# Side-chain swaps in a minibinder against an ArsR-family regulator

A phenylalanine juts from a helix at the centre of this site on the target, a DNA-binding transcriptional regulator of the ArsR family. All structures and outcomes here come from comparing computed models, not from measurement.

Target sequence: MSDLTDDQLTELGEMFRMLGDPTRLGIVLACMDEPVSVGHMASRLDASQSLISHHLRLLRATRLVRGTRQGRSVLYQVSDEHVRTMLQNMVEHIHEDTGEPS

Starting 89-residue minibinder: GEEEVLKELDKLEEEAKKKGESKKVIEGIQMLKKLVKEIKKIPNLRDIVYEFFSAADLILSNIKDKKEEKKAIKVFGMIFAFLTEEINQ

Modelled complex:
Amino acid sequence: MSDLTDDQLTELGEMFRMLGDPTRLGIVLACMDEPVSVGHMASRLDASQSLISHHLRLLRATRLVRGTRQGRSVLYQVSDEHVRTMLQNMVEHIHEDTGEPS
Amino acid sequence: GEEEVLKELDKLEEEAKKKGESKKVIEGIQMLKKLVKEIKKIPNLRDIVYEFFSAADLILSNIKDKKEEKKAIKVFGMIFAFLTEEINQ
Repeated sequence: MSDLTDDQLTELGEMFRMLGDPTRLGIVLACMDEPVSVGHMASRLDASQSLISHHLRLLRATRLVRGTRQGRSVLYQVSDEHVRTMLQNMVEHIHEDTGEPS
Repeated sequence: GEEEVLKELDKLEEEAKKKGESKKVIEGIQMLKKLVKEIKKIPNLRDIVYEFFSAADLILSNIKDKKEEKKAIKVFGMIFAFLTEEINQ
């Protein structure tokens, strides 16, 4: 049963602490499926762009989201390496239940 | 499943009590047990996810023993997988 290193556990713990804030959790949920701009997130969450940008800076620092420049805008999405991989690994139990052709 | 998650939460609670962890740590664990037992009564995904992360933050912000902290984080992963499985049903 060698699944998570100490470094991975530390990163996971930081994720739980960061997502304990309702605004940060809302941001992650808003950009979970597709990249989203600050303006779009601010509109969807009914929050100022400065508040969203502040939380995005924190989320980027912990690698929960990634910003990609597209033209004059930055689009944010959940980082595949942290949140998506962890969520997918935890949800993979569902795939094992559906049975696979062999 | 639910039984496995509740057994791990019971174990975590007992160990936290033995280590003398604060009432806030115990409260957080109890919030998670309630969430797991009552998930079908919670009307939407956003509420379920918010409750889960709120309880996890309460535990992690107050837990003192590093060994217990690592165990809690592993249990949080199990709970999250369980919750996502239940939501998709």

The binder meets the target with its helices 3 and 4. Its F52, F53, A56 and F76 surround target F16, while its E69 and K70 form salt bridges with target R17 and D6, respectively. Every swap is made in the binder, and each round builds on and is compared with the incumbent, the best design so far.

## Round 1: F53T+I73V

Does F53T+I73V leave the target bound more firmly in the model than the starting design does?

Prediction: No, less firmly, so the start remains the incumbent. Binder F53 lies against target F16, L19 and L25, and binder I73 against target L9, L12 and G13. The variant has no reliable pose. Both swaps remove hydrophobic bulk, but their effects cannot be separated here.

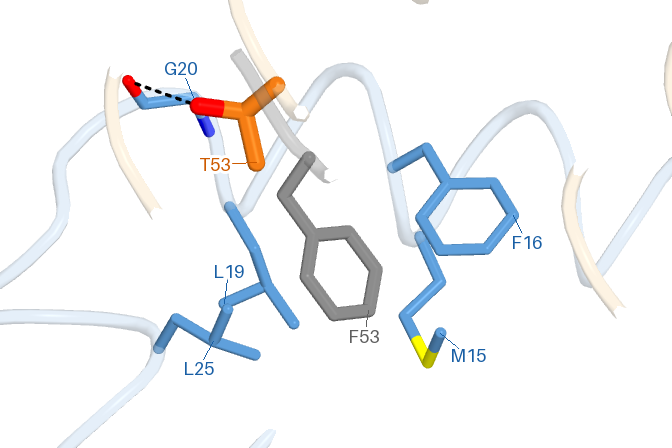
F53T is shown by target F16, L19 and L25, with the old side chain gray, the new one orange and target residues blue. Throughout, dashed lines are the polar contacts of just the one model drawn; only those that persist from model to model count as bonds in the text.

## Round 2: F53D

Would you expect F53D to loosen the binder's hold?

Prediction: Yes, the modelled hold loosens, and the swap is dropped. The binder can no longer be placed with confidence. Aspartate would bring a charge among target F16, L19 and L25, which probably cannot compensate for the water it must shed.

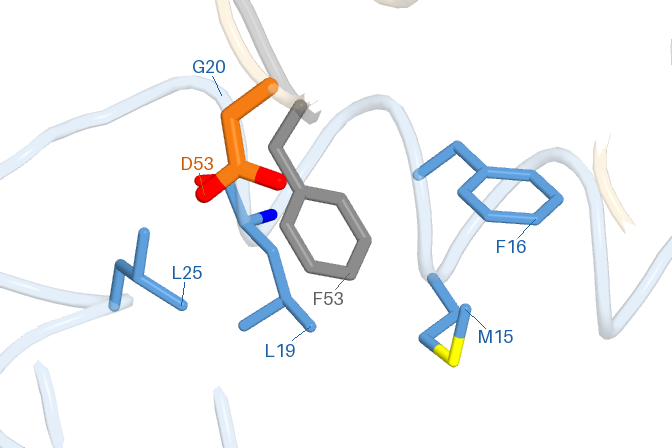
F53D is laid onto the earlier design's pose, near target F16, L19 and L25.

## Round 3: G77L

If G77L were adopted, would it be worth keeping for predicted binding?

Prediction: Yes, computed binding improves greatly, and this becomes the incumbent. Binder G77, on helix 4, only grazes target F16, whereas leucine packs against both L12 and F16. Binder F53 also gains target L87, and binder D57 gains target R17. Leucine likely fills a hydrophobic gap, and it favors a helix more than glycine does.

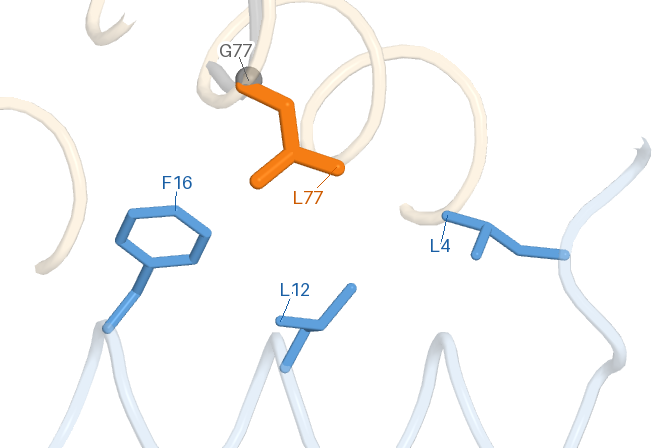
G77L is shown by target L4, L12 and F16, with the old binder laid onto the new pose.

## Round 4: K70R

Is the target predicted to be held more firmly with K70R than by the incumbent?

Prediction: No, about as firmly, so K70 stays. Arginine still touches target D6 and L9, but the salt bridge to D6 disappears, as does the one from binder E69 to target R17. This suggests that neither bridge is indispensable.

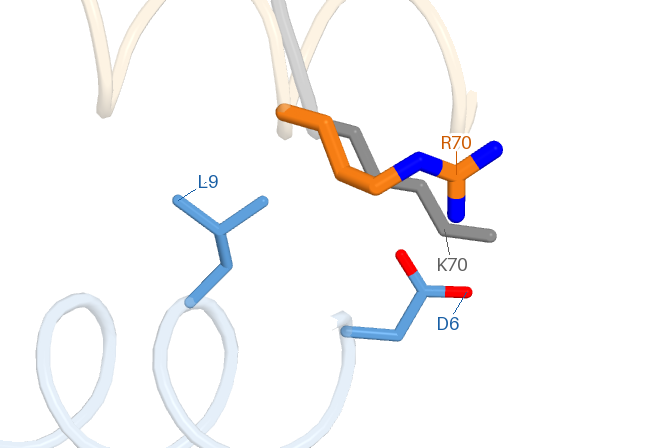
K70R appears beside target D6 and L9.

## Round 5: F53N

Should F53N be expected to weaken the grip on the target?

Prediction: Yes, the computed grip weakens sharply, and F53 is retained. In the incumbent its ring reaches target F16, L19, L25 and L87; with asparagine, no dependable pose emerges. Asparagine is neutral, so charge alone seems not to explain the losses at this position.

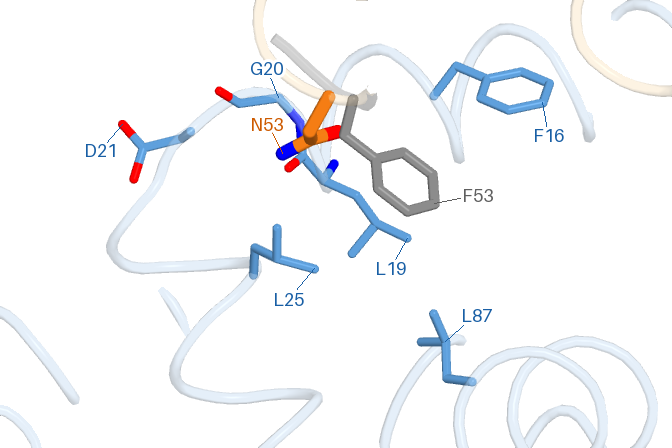
F53N is laid onto the earlier design's pose, among target F16, L19, L25 and L87.

## Round 6: F52I

Would F52I be worth adopting for modelled binding?

Prediction: No, predicted binding declines steeply, and the incumbent stands. Binder F52, on helix 3, rests against target F16, while isoleucine finds no lasting contact. Binder F80 picks up F16, but binder F53 and F80 both lose target L87, and binder D57 loses target R17. The shorter, branched side chain apparently lacks the ring's reach.

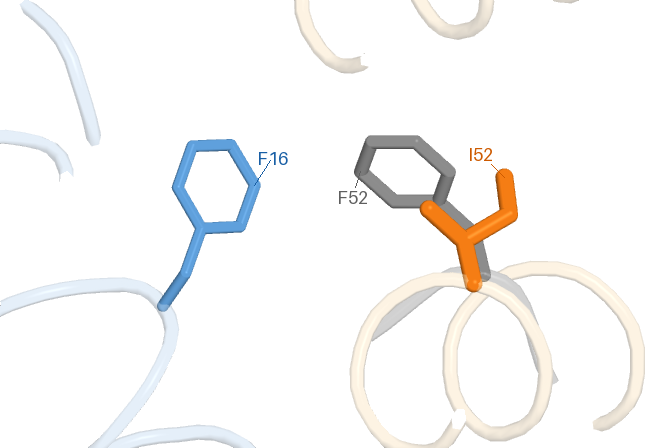
F52I is drawn with target F16.

## Round 7: E69K

Does E69K give a firmer predicted complex than the incumbent?

Prediction: No, a less firm one, so E69 stays. The glutamate pairs with target R17, whereas lysine has no consistent partner. R17 instead forms a salt bridge with binder D57 and a hydrogen bond with binder S61. Since round 4 loses the E69 bridge at little cost, repulsion between lysine and R17 may contribute here.

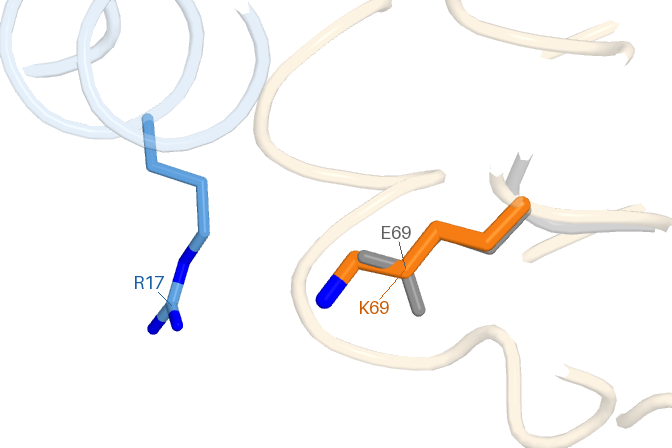
E69K is shown with target R17.

## Round 8: F53V

Would you expect the hold to slacken with F53V?

Prediction: Yes, the modelled hold is far looser, and the swap is set aside. No trustworthy pose is found. Valine is hydrophobic, but probably too small to span target F16, L19, L25 and L87. Threonine, aspartate, asparagine and valine all lack phenylalanine's broad face.

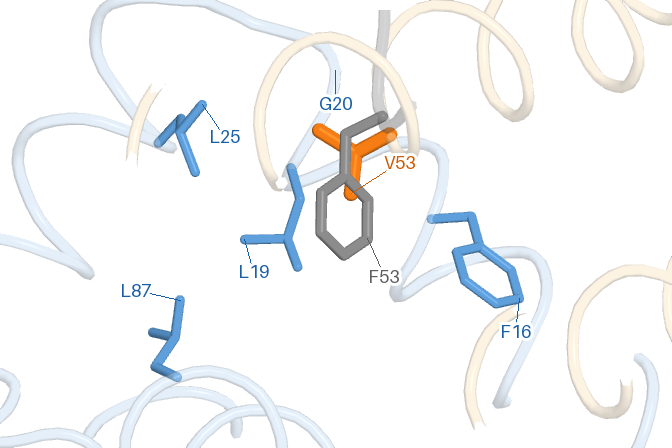
F53V sits among target F16, L19, L25 and L87.

## Round 9: L60H

Does L60H merit keeping on grounds of computed binding?

Prediction: No, predicted binding falls greatly, and L60 remains. This helix 3 leucine covers target G13, F16 and R17, and the variant's placement is uncertain. A rigid, more polar histidine may fit poorly against the shallow surface that the glycine leaves.

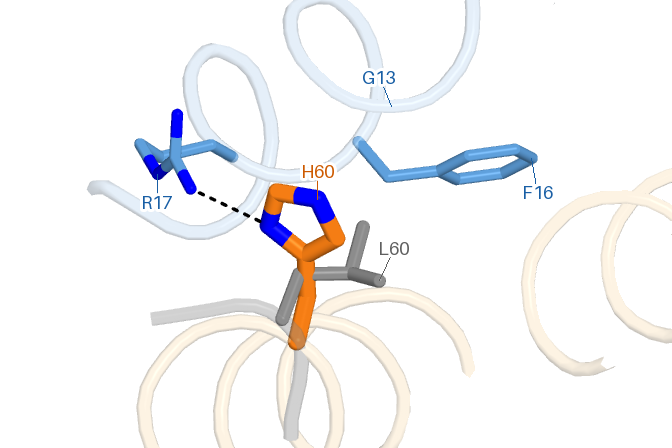
L60H appears by target G13, F16 and R17.

## Round 10: I73F

With I73F, is the target bound more firmly in the model?

Prediction: No, far less firmly, and the incumbent is unchanged. Binder I73, on helix 4, nestles among target L9, L12 and G13. Phenylalanine yields no convincing pose, plausibly because its ring crowds the spot where the helices meet.

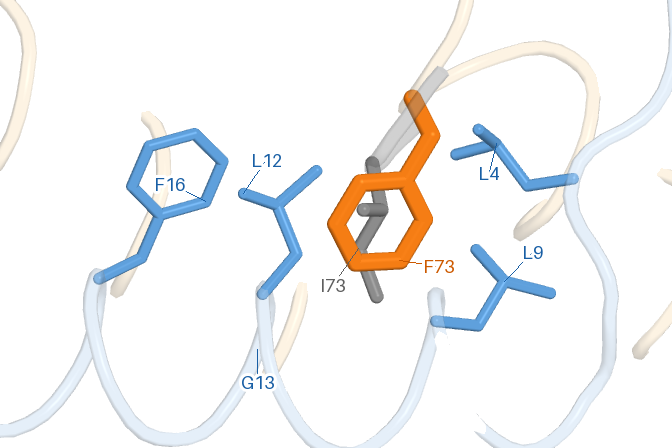
I73F is shown near target L9, L12, G13 and F16.

## Round 11: F76Y

Is F76Y expected to loosen the binder's hold?

Prediction: Yes, the computed hold loosens greatly, so F76 is kept. Its ring packs against target F16, while the tyrosine variant cannot be positioned reliably. The only addition is a hydroxyl, which may be buried without a hydrogen-bond partner or disturb the binder's own packing.

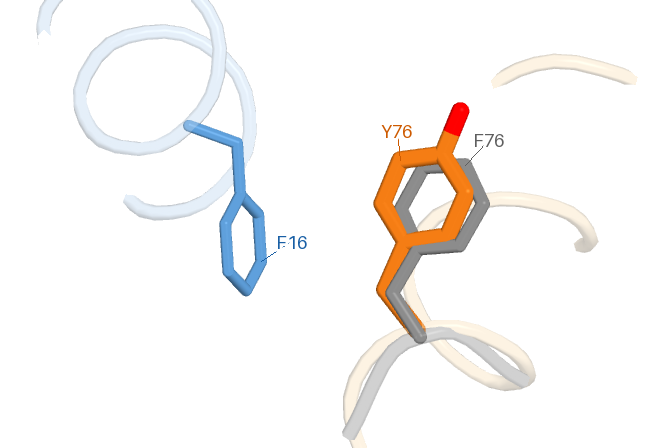
F76Y is drawn beside target F16.

## Round 12: I73L

If I73L were adopted, would predicted binding benefit?

Prediction: No, it declines sharply, and I73 stays. Leucine retains target L9 and G13 but trades L12 for F16. Meanwhile, binder L77 loses target F16 and binder L45 loses target H93. Leucine and isoleucine are equal in size, so shape appears to matter here as well as bulk.

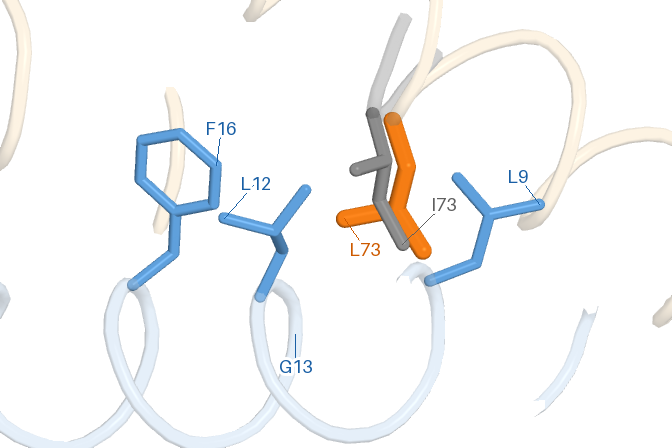
I73L sits by target L9, L12, G13 and F16.

## Round 13: Y50R+F80D

Is Y50R+F80D predicted to hold the target more firmly than the incumbent does?

Prediction: No, less firmly, and neither swap is carried forward. Binder Y50 lies on target P22, L25 and L29 and hydrogen-bonds to the backbone of G26; arginine merely brushes L25. Binder F80 meets target M86, L87 and M90; aspartate keeps only M86, which binder F53 now also touches. Both swaps put charge on nonpolar surfaces, and either could be responsible.

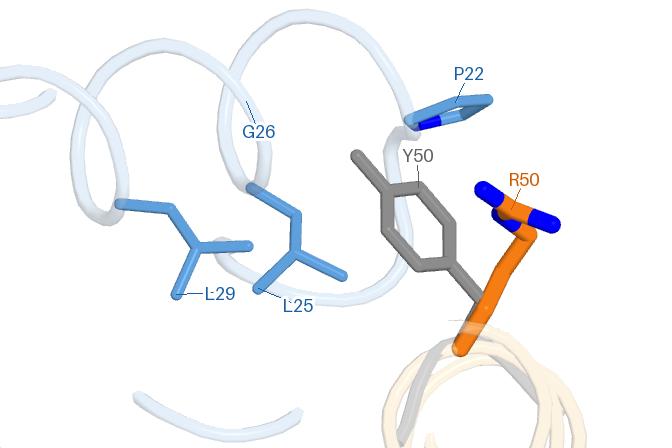
Y50R is shown with target P22, L25, G26 and L29.

## Round 14: L45A+L77M

Would you expect L45A+L77M to weaken the grip?

Prediction: No, the modelled grip tightens, and both swaps enter the incumbent. Binder L45 touches target M90, V91, H93 and I94, while alanine keeps only I94. Binder M77 meets target L12 and F16, just as leucine does. The contacts do not explain the gain. Flexible methionine might fit more comfortably, but neither swap is tested alone.

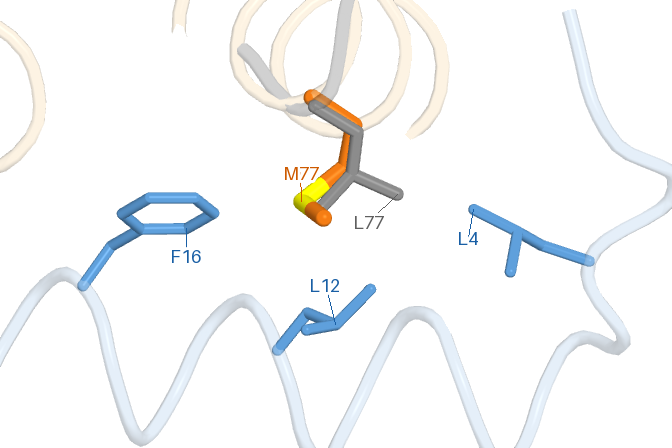
L77M appears near target L4, L12 and F16.

## Round 15: A56W+I87V

Would A56W+I87V be worth keeping for computed binding?

Prediction: No, predicted binding drops steeply, and both swaps are discarded. Binder A56 sits against target F16, and binder I87 against target M90; the variant has no credible pose. Tryptophan may overfill the space beside F16, though the shorter valine could also contribute.

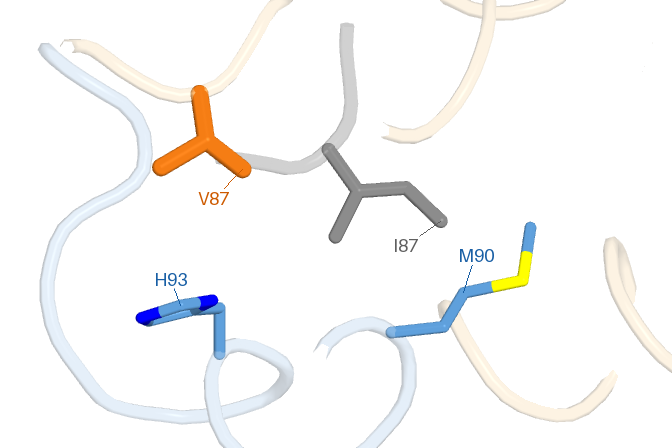
I87V is laid onto the earlier design's pose, by target M90 and H93.

## Round 16: D57R

Does D57R leave the modelled target more firmly bound?

Prediction: No, about as firmly, so D57 stays. This helix 3 aspartate touches target R17 and G20. Arginine keeps G20 and forms a salt bridge with target D21, but approaches the like charge of target R24. Binder L60 gains a backbone hydrogen bond to R17, and binder T84 reaches target M90. Attraction and repulsion may roughly cancel.

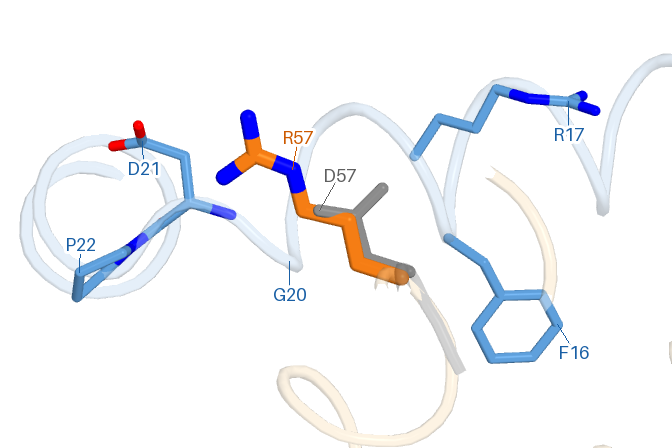
D57R is drawn with target R17, G20 and D21.

## Round 17: R46V

Should R46V be expected to loosen the hold?

Prediction: No, the computed hold is essentially unchanged, and the incumbent stands. On binder helix 3, arginine and valine both lean on target I94, which suggests that this contact does not depend on the charge.

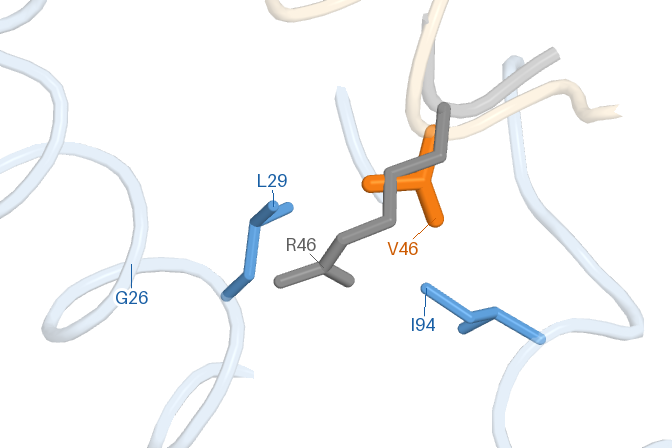
R46V is shown by target G26, L29 and I94.

## Round 18: R46L

If R46L were adopted, would it be worth keeping for modelled binding?

Prediction: Yes, predicted binding improves, and the swap is kept. Leucine also rests on target I94. Binder M77 gains target M86, binder T84 gains target M90, and binder L60 adds a backbone hydrogen bond to target R17, while binder V49 loses target L25. Leucine may offer a nonpolar reach that valine lacks, though the I94 contact alone does not distinguish them.

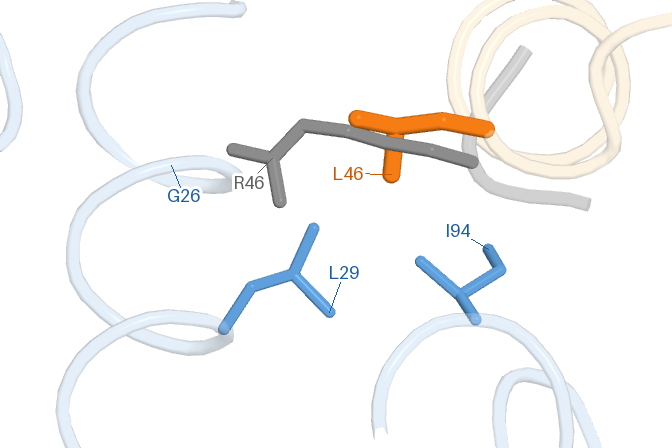
R46L is shown by target G26, L29 and I94.

## What this target wants from a binder

The best design overall carries L45A+R46L+G77M and is predicted to bind far better than the start, with a confidently modelled interface.

Final sequence: GEEEVLKELDKLEEEAKKKGESKKVIEGIQMLKKLVKEIKKIPNALDIVYEFFSAADLILSNIKDKKEEKKAIKVFMMIFAFLTEEINQ

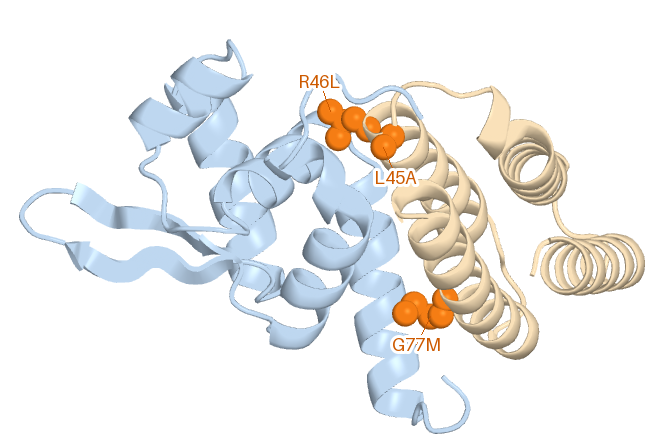
The whole final complex shows the target in pale blue, the binder in pale orange and the side chains that differ from the start as orange spheres.

The predictions favor a close-fitting hydrophobic enclosure around target F16 and its neighbours. On the binder, that means phenylalanine at 52, 53 and 76, leucine at 60, isoleucine at 73, leucine or methionine at 77, and probably a small residue at 56.

They also favor binder L46 against target I94. Binder Y50 near target L25 and binder F80 near target M90 appear useful, though they are tested only together. Among the binder's charged positions, 69 prefers glutamate to lysine, while 57 and 70 accept arginine without benefit.

The predictions argue against small or polar residues at binder position 53, and against charge on the nonpolar patches. They also warn against assuming that similar side chains are interchangeable around target F16, where F52I, I73L and F76Y each carry a large computed cost.